# Redesigning a minibinder for the *Stenotrophomonas* toxin YafO

The target is a YafO family toxin, part of a type II toxin-antitoxin system, from *Stenotrophomonas*.

Target sequence: MTVYLTNELRQALVDAGQNPDDLADLFEAWKARPEDEFNSPFFGKDGAYDYPKVYGERPLRHVHLPPLASKSAKERWRLDFLRRRMKRSNRALVYASRRNGDHLLIAVFDDPPGAHSTARNEPALMKRLAGIADAFIQDGVVVV

Starting binder, 63 residues: VNEDRDPEELIEELVQALRAARGDARARIELMFEYWIVLGDRPREFDFQVAAIVEREERRRRR

Folding the sequences together gives this model.
């Protein structure tokens, strides 16, 4: 299993003062466990975006990230983890997965404006990201 | 945990606390949340840092 980042995401994380390798390491550790999404204190609700579709497939996946907005939102995330409840937030990591177990991290949708708002209100962005995901899934392309 | 403290001092304190809690998975998770809640009021550059430190210390323990 190899976890890649797009060049665009890597640069966006560096520009925000983040270490991209930290995110990759967290994602790799999460996917390496044969466990459900309830057992991670960091990654939450995980699934495919229904739209856009590429040739009838849903190439984009997302996983909720811990909220940053307030202590109360963070404490709810903690409580959801401890109670084994689905952890939800308005932040998401957008990614794609190949059947061989490789993953490409594509974007972080932050709050504000919110991951749900971004997915709903930016169809051109979503189409572009779906194209990146499909190229990775079909051809293993990681340079973007 | 004191919210006024320098983030770098808090990170060093977290690393020391994680090493002291070696072999205690519940205690290490509670440390992650405690420091994440405090540090997460800070600039975005500390977003993943607490979780990544916890993961790196878990990997070190297993090696």
């Amino acid at each position: 299993m190899t976890v890649y980042l797009t060049n665009e995401l890597r640069q966006a994380l560096v520009d925000a003062g983040q270490n991209p390798d930290d995110l990759a390491d967290l994602f790799e550790a999460w996917k390496a466990r044969p466990e459900d999404e309830f057992n991670s204190p960091f990654f939450g609700k995980d699934g495919a975006y229904d739209y856009p579709k590429v040739y009838g497939e849903r190439p984009l996946r997302h996983v909720h990230l811990p909220p940053l907005a307030s202590k109360s939102a963070k404490e709810r995330w903690r409580l959801d983890f401890l109670r084994r409840r689905m952890k939800r937030s308005n932040r998401a990591l957008v990614y794609a997965s190949r059947r061989n177990g490789d993953h490409l991290l594509i974007a972080v949708f932050d709050d504000p404006p919110g991951a749900h708002s971004t997915a709903r209100n930016e169809p051109a962005l979503m189409k572009r990201l779906a194209g990146i995901a499909d190229a990775f899934i079909q051809d293993g392309v990681v340079v973007v | 945990v004191n919210e006024d403290r320098d983030p770098e001092e808090l990170i060093e304190e977290l690393v020391q606390a994680l090493r002291a809690a070696r072999g205690d998975a519940r205690a290490r998770i509670e440390l992650m949340f405690e420091y994440w809640i405090v540090l997460g009021d800070r600039p975005r550059e500390f977003d993943f840092q607490v979780a990544a430190i916890v993961e790196r210390e878990e990997r070190r323990r297993r090696r």

Every structure and every verdict on binding below was computed by a model; none was measured in a laboratory.

## Round 1: Phe33Ala, Trp36Phe, Ala52Ile

Each round altered the best design so far, called the reference; here that was the starting binder. Two mutations fell on its second helix. Phe33 packed against the target's Pro41, Arg78 and Phe81, while Trp36 lay against Pro66, Pro67, Lys74 and Trp77 and made a backbone hydrogen bond to Lys74. The third, on helix three, enlarged Ala52, which touched the target's Asp22.

Computed binding went down, and the starting binder remained the reference. The model found no dependable placement for the variant, so its contacts can't be compared. Cutting Phe33 back to alanine removed a large greasy side chain, which may have contributed, but the three changes were not separated.

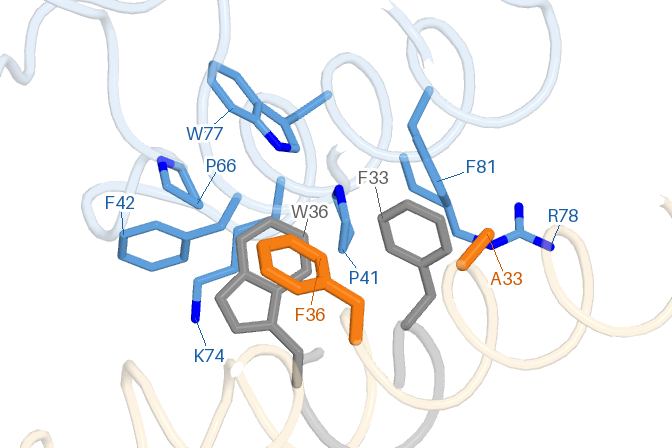
Phe33Ala and Trp36Phe near the target's Pro41, Pro66, Lys74, Trp77, Arg78 and Phe81, with the old side chains in gray, the new ones in orange and the target in blue. The close-ups each come from a single predicted structure, whose polar contacts are dashed; only those that persist from model to model count as bonds in the text.

## Round 2: Met32Phe, Trp36Phe

Trp36Phe came up again, this time beside Met32Phe. Met32, also on helix two, packed on the target's Pro41.

Predicted affinity increased by a large margin, and the double mutant became the reference. Phe32 reached Phe42 as well as Pro41. Phe36 kept Pro66, Lys74 and the backbone hydrogen bond, but gave up Pro67 and Trp77; the binder's own Phe33 now touched Trp77. A flat aromatic ring at position 32 probably suits a surface made of proline and phenylalanine, though the pair was tested only together.

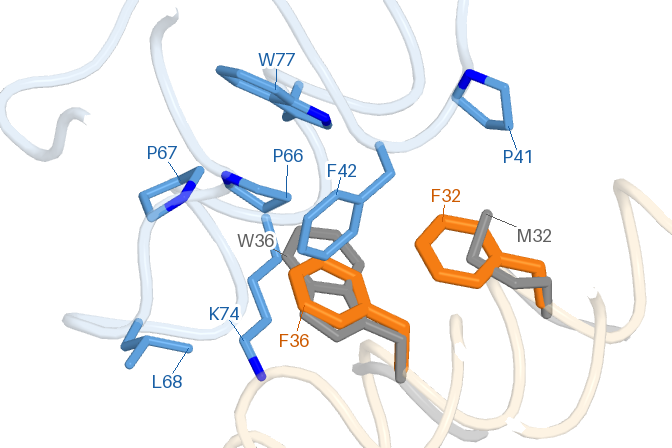
Met32Phe and Trp36Phe beside the target's Pro41, Phe42, Pro66, Lys74 and Trp77.

## Round 3: Glu45Leu, Arg59Met

Glu45, in the loop before helix three, packed on the target's Gly17 and made a backbone hydrogen bond to Gln18. Arg59, far along helix three, formed a salt bridge with Asp25.

The pair was predicted to be harmful, and the reference stayed in place. Leu45 packed on Gln18 without the hydrogen bond, and Met59 rested on Ala29. Binder residue Arg56 picked up a salt bridge with Asp25, so that charge was not left alone. Trading two charged side chains for greasy ones probably suited this polar edge poorly.

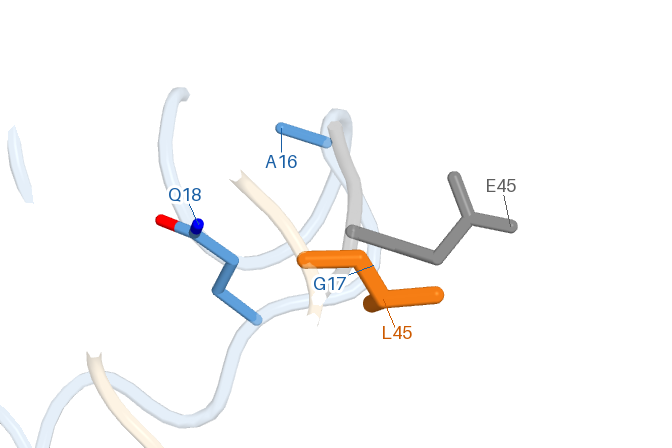
Glu45Leu near the target's Ala16, Gly17 and Gln18.

## Round 4: Glu45Asn, Asp47Gln

Glu45 changed again, now to a polar, uncharged residue. Asp47, at the start of helix three, packed on the target's Leu68 and formed a salt bridge with Arg91, although it also sat close to the like-charged Asp110.

Computed binding fell sharply, and the reference was kept. Gln47 still packed on Leu68 and made a hydrogen bond to Arg91, but a neutral side chain cannot form a salt bridge. Losing that charge pairing is a plausible reason, with Asn45 a possible partner in the damage.

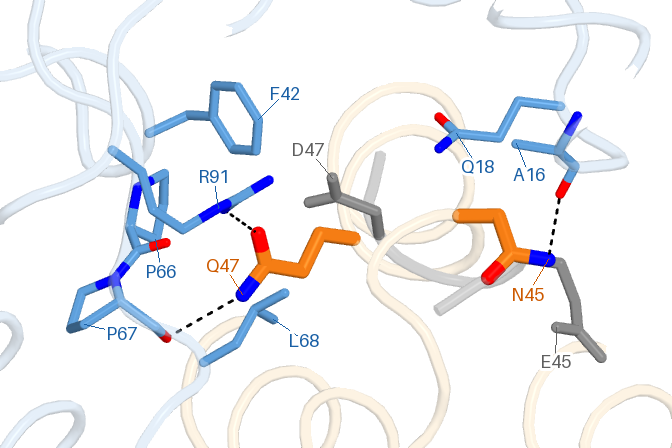
Glu45Asn and Asp47Gln near the target's Gln18, Leu68 and Arg91.

## Round 5: Arg44Lys, Arg59Ala

Arg44, in the loop, made a backbone hydrogen bond to the target's Gln18, packed on Leu68 and paired with Asp110, despite having Arg91 nearby. Arg59 still held its salt bridge with Asp25.

This combination, too, was predicted to be harmful, and the reference did not change. Lys44 preserved the hydrogen bond and the salt bridge but not the packing on Leu68. Ala59 made no lasting contact with the target. The lost charge pair at position 59 may explain part of the drop.

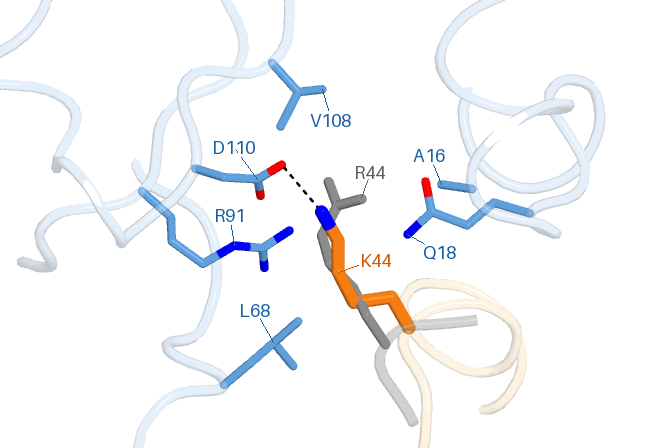
Arg44Lys near the target's Gln18, Leu68, Arg91 and Asp110.

## Round 6: Phe33Val, Phe36Trp, Ile37Lys

All three mutations lay on helix two. Phe33 packed on the target's Pro41, Trp77, Arg78 and Phe81; Phe36 on Pro66 and Lys74, with a backbone hydrogen bond to Lys74; Ile37 on Lys71 and Glu75.

Predicted affinity decreased greatly, so the reference stood. The model could not place this variant reliably, leaving no contacts to read. One likely problem is Lys37, which brought a positive charge close to the target's Lys71, but the other two changes could matter as much.

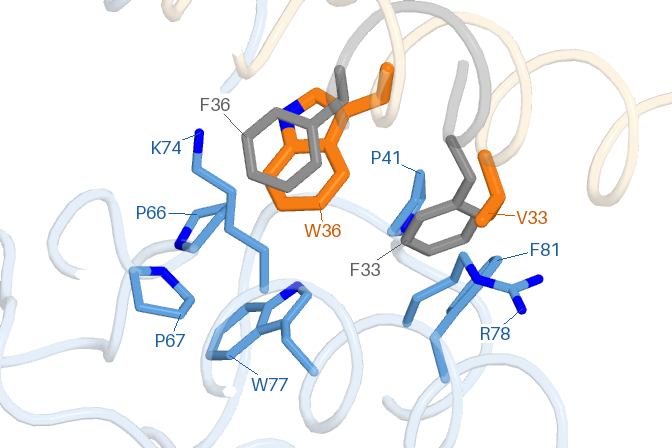
Phe33Val and Phe36Trp near the target's Pro41, Pro66, Lys74, Trp77 and Phe81.

## Round 7: Glu55Asp, Arg56Val, Arg59Phe

These three positions sat along helix three. Glu55 packed on the target's Ala29, Arg56 paired with Asp22, and Arg59 paired with Asp25.

Computed binding went down, and the reference held. Asp55 formed a salt bridge with Arg33 and touched Phe42, Val56 packed on Asp25 and Leu26, and Phe59 lay against Glu28. Arg60 on the binder took over the pairing with Asp25. What was not replaced was the salt bridge with Asp22, a probable cost of swapping a positive side chain for a greasy one.

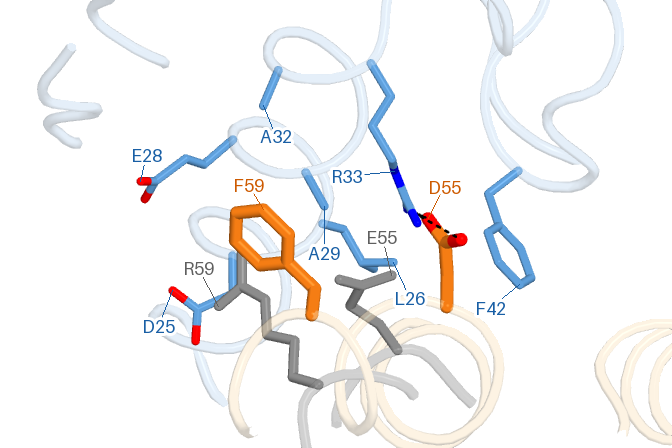
Glu55Asp and Arg59Phe near the target's Asp25, Glu28, Ala29, Arg33 and Phe42.

## Round 8: Phe32Ile, Phe46Tyr

Phe32 packed on the target's Pro41 and Phe42. Phe46, in the loop, made only marginal contact with Gln18.

The result was a steep predicted loss, and the reference was retained. Ile32 touched the same two residues, while Tyr46 had no lasting contact. Elsewhere, the backbone hydrogen bond from Phe36 to Lys74 vanished. Isoleucine lacks the flat ring of phenylalanine, which may be why matching contacts did not mean matching predicted strength.

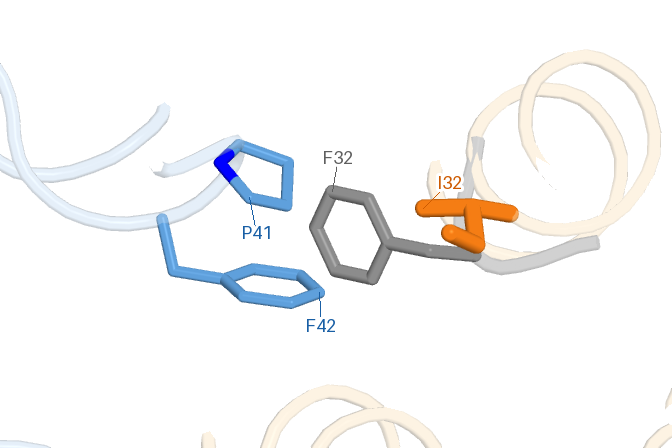
Phe32Ile against the target's Pro41 and Phe42.

## Round 9: Ile29Leu, Ala51Ser

Ile29, on helix two, packed on the target's Phe81. Ala51, on helix three, packed on Leu26 and Phe42.

Mild as these swaps look, they were predicted to be very harmful, and the reference survived. Leu29 touched Pro41 in addition to Phe81, and Ser51 kept both of its neighbors. Some contacts were lost elsewhere, including Phe33 with Trp77, but the contacts alone don't account for so large a drop. Serine's polar group in a greasy spot is one possible factor.

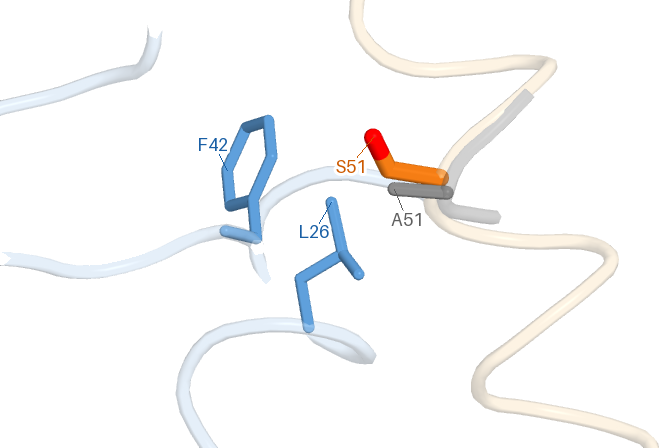
Ala51Ser between the target's Leu26 and Phe42.

## Round 10: Phe46Glu, Phe48Ile

Phe46 still only grazed the target's Gln18. Phe48, on helix three, was far more engaged: it packed on Gln18, Leu23, Phe42 and Leu65, and made a backbone hydrogen bond to Gln18.

Predicted affinity dropped heavily, and the reference was unchanged. Glu46 grazed Gln18 as before. Ile48 kept Gln18, Leu23 and Phe42 and gained Asp22, but lost Leu65 and the hydrogen bond. Arg44 also lost its links to Gln18 and Asp110. The added negative charge at position 46 may have disturbed the loop, though this round could not separate it from Phe48Ile.

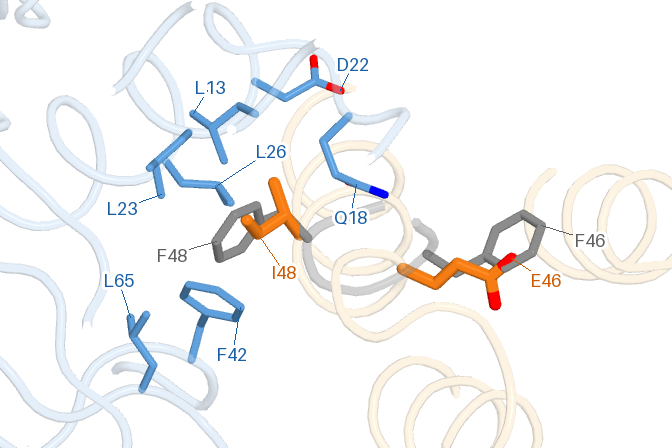
Phe46Glu and Phe48Ile near the target's Gln18, Asp22, Leu23, Phe42 and Leu65.

## Round 11: Glu3Phe, Asp47Tyr, Ala52Ile

Glu3, near the binder's start, formed a salt bridge with the target's Lys71. Asp47 paired with Arg91 and packed on Leu68, and Ala52 touched Asp22.

The trio was predicted to be strongly harmful, leaving the reference as it was. Phe3 found no lasting contact, Tyr47 kept only Leu68, and Ile52 still packed on Asp22. Two salt bridges disappeared with the two acids, the likeliest reason on view, although Ala52Ile cannot be cleared.

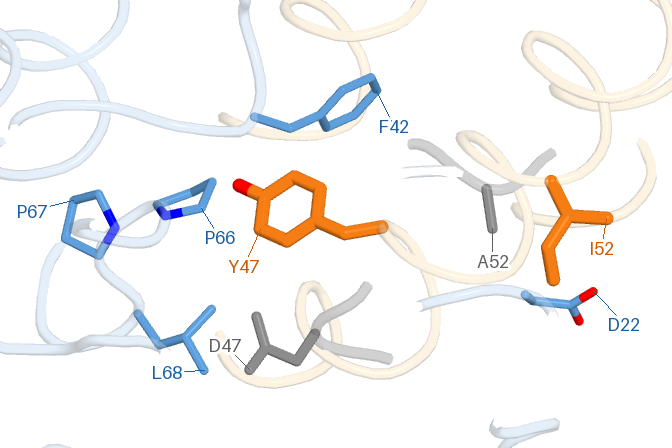
Asp47Tyr and Ala52Ile near the target's Asp22, Phe42 and Leu68, with the earlier binder laid onto the new pose.

## Round 12: Asp4Arg, Gly40Thr

Asp4, near the binder's start, had no lasting contact with the target. Gly40, toward the end of helix two, came only marginally close to Leu68 and Lys74.

The pair was predicted to be helpful, and it became the new reference. Arg4 still touched nothing. Thr40 packed on Leu68 and hydrogen-bonded to Lys74 through both its backbone and its side chain, even as Glu3 lost its contacts with Lys71. Threonine supplies a side chain that glycine lacks, so it probably helped, but Asp4Arg was never tested apart from it.

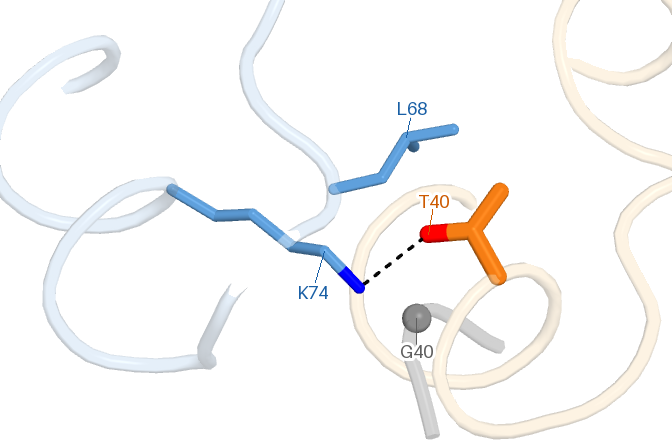
Gly40Thr beside the target's Leu68 and Lys74.

## Round 13: Ile37Phe, Arg44Pro, Phe48Ile

Ile37 packed on the target's Lys71, Lys74 and Glu75. Arg44 made a backbone hydrogen bond to Gln18 and a salt bridge with Asp110. Phe48 packed on Leu13, Gln18, Leu23, Leu26, Phe42 and Leu65.

Computed binding went up, and this triple mutant became the reference. Phe37 covered the same three residues as isoleucine had. Pro44 barely met Ala16, while Ile48 kept Gln18 and Leu23 and regained Asp22. Nearby, Glu45 made a backbone hydrogen bond to Gln18, and Asp47 also hydrogen-bonded to Gln18. Phe37's larger greasy surface may have helped, but the contacts do not show which change mattered most.

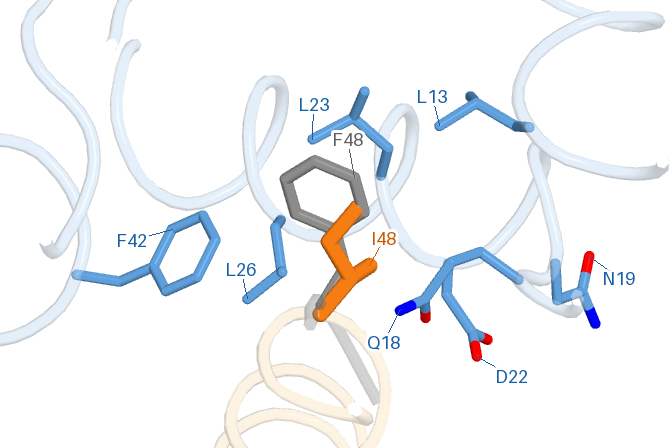
Phe48Ile near the target's Leu13, Gln18, Asp22, Leu23 and Phe42.

## Round 14: Phe36Asp, Glu45Ser, Phe46Val

Phe36 now packed on the target's Pro66, Leu68 and Lys74. Glu45 packed on Leu68 and made its backbone hydrogen bond to Gln18, and Phe46 skimmed Gly17 and Gln18.

Predicted affinity decreased by a wide margin, and the reference remained. Asp36 did form a salt bridge with Lys74, but its packing on Pro66 and Leu68 was gone. Ser45 and Val46 kept their predecessors' contacts. One new charge pair probably did not repay the loss of a large greasy ring.

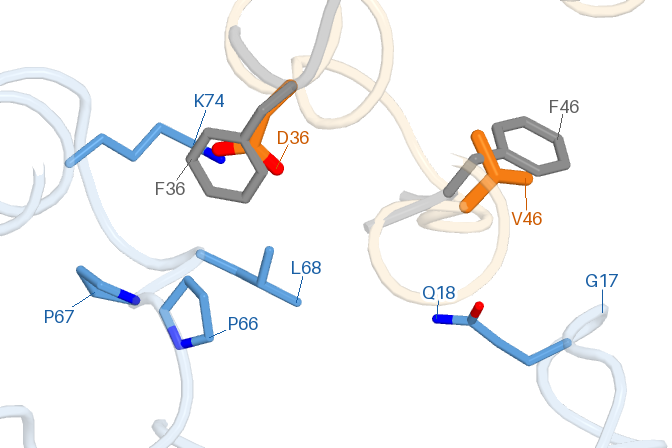
Phe36Asp and Phe46Val near the target's Gly17, Gln18, Pro66, Leu68 and Lys74.

## Round 15: Phe36Glu, Phe37Tyr

Phe36 was swapped for the other acidic residue, while its neighbor Phe37, packed on the target's Lys71, Lys74 and Glu75, gained a hydroxyl group.

These two were predicted to be severely harmful, and the reference was not replaced. The model gave no trustworthy placement, so the new contacts are unknown. As with aspartate, a charged side chain is probably a poor substitute for phenylalanine beside Pro66 and Leu68. Tyr37's share is unclear.

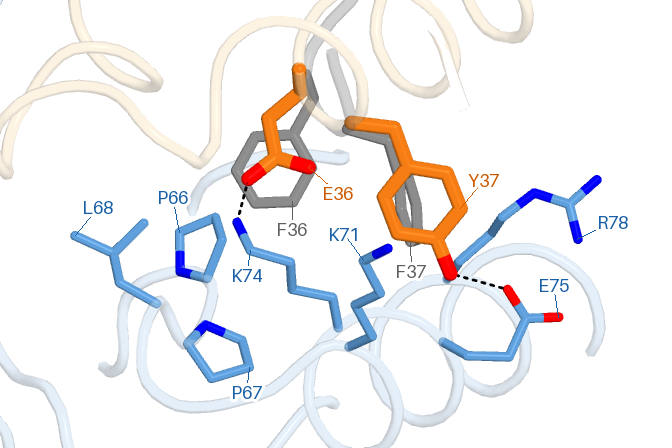
Phe36Glu and Phe37Tyr near the target's Pro66, Leu68, Lys71, Lys74 and Glu75.

## Round 16: Phe36Ile, Glu55Tyr

This time position 36 stayed greasy but lost its ring. On helix three, Glu55 packed on the target's Ala29 and formed a salt bridge with Arg33.

Again computed binding went far down, and the reference endured. Ile36 touched Phe42 and Pro66 but not Leu68 or Lys74. Phe37 shifted toward Pro66 and Trp77, leaving Lys71 and Glu75. Tyr55 kept Ala29 and lost the salt bridge. Isoleucine's smaller reach and the missing charge at position 55 are both reasonable suspects.

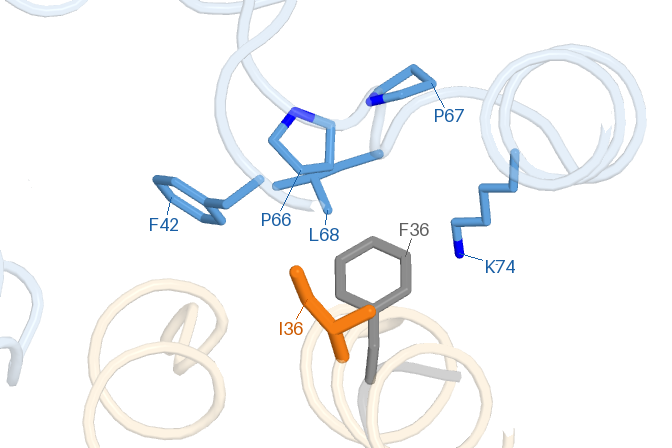
Phe36Ile near the target's Phe42, Pro66, Leu68 and Lys74.

## Round 17: Phe37Lys, Ile48Asn, Gln49Asn

Phe37 packed on the target's Lys71, Lys74 and Glu75, and Ile48 on Gln18, Asp22 and Leu23. Gln49, next along helix three, barely met Gln18 and Asp22.

The set was predicted to be highly harmful, so the reference stood once more. No reliable placement emerged. Lys37 would bring positive charge toward two target lysines, and Asn48 would put a polar group in place of a greasy one; either could have hurt.

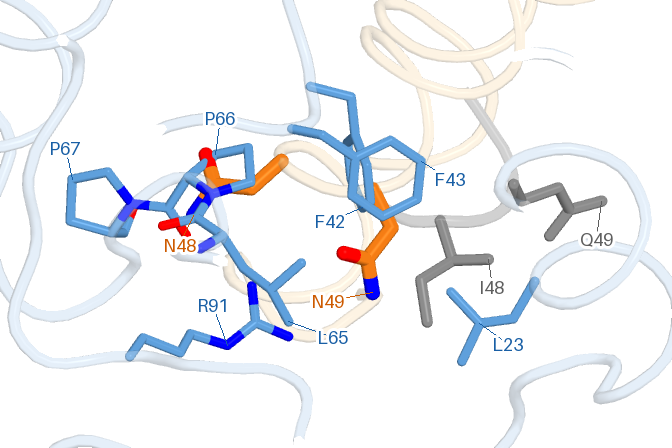
Ile48Asn and Gln49Asn near the target's Leu23, Phe42 and Leu65, with the variant laid onto the earlier design's pose.

## The final design

The best design was the round 13 triple mutant, which also carried the changes from rounds 2 and 12. Its predicted affinity was far above that of the starting binder, and the model placed its interface with confidence.

Final binder: VNERRDPEELIEELVQALRAARGDARARIELFFEYFFVLTDRPPEFDIQVAAIVEREERRRRR

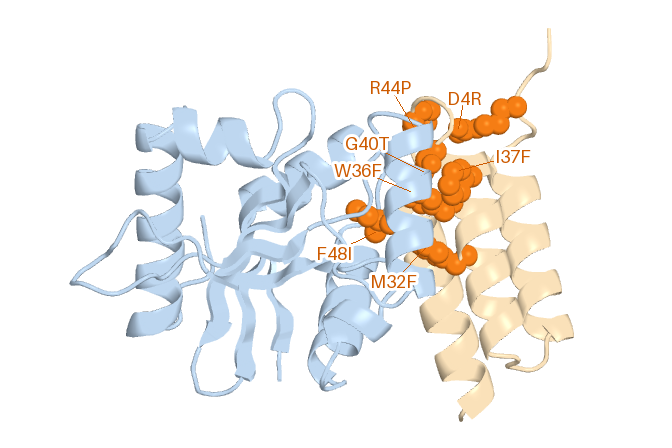
The whole final complex, with the target in pale blue, the binder in pale orange and the side chains that differ from the start as orange spheres.

## What this target wants from a binder

The predictions favor a greasy, mostly aromatic face on helix two. Phenylalanines at 32, 33, 36 and 37 met a target surface built from Pro41, Phe42, Pro66, Leu68, Trp77 and Phe81, together with Lys71, Lys74, Glu75 and Arg78. Position 36 gave the most consistent pattern: aspartate, glutamate, isoleucine and a return to tryptophan all appeared in variants predicted to be much worse. Lysine at 37 fared badly twice, both times in company. Threonine at 40 is favored for its contacts with Leu68 and Lys74.

On helix three, the predictions favor small or medium greasy residues facing the target's Leu23, Leu26 and Phe42: isoleucine at 48 and alanine at 51. Phe48Ile appeared in one losing and one winning combination, so its effect depended on its company or was outweighed by it. Alanine at 52 is the safer choice, since isoleucine there was part of two losing sets.

Charge belongs around that greasy core. Asp47 faced Arg91, Glu55 faced Arg33 and Arg56 faced Asp22, and every replacement tried at these positions belonged to a losing variant. Glu45 is also worth keeping, although its contacts explain less. Arg44 proved dispensable alongside the other round 13 changes, and the Arg59 salt bridge was absent from the final interface.

What to avoid, then, is acid or lost bulk at 36, positive charge near Lys71 and Lys74, and neutral substitutes at 47. Because every round combined mutations, these remain leanings of the model rather than isolated effects.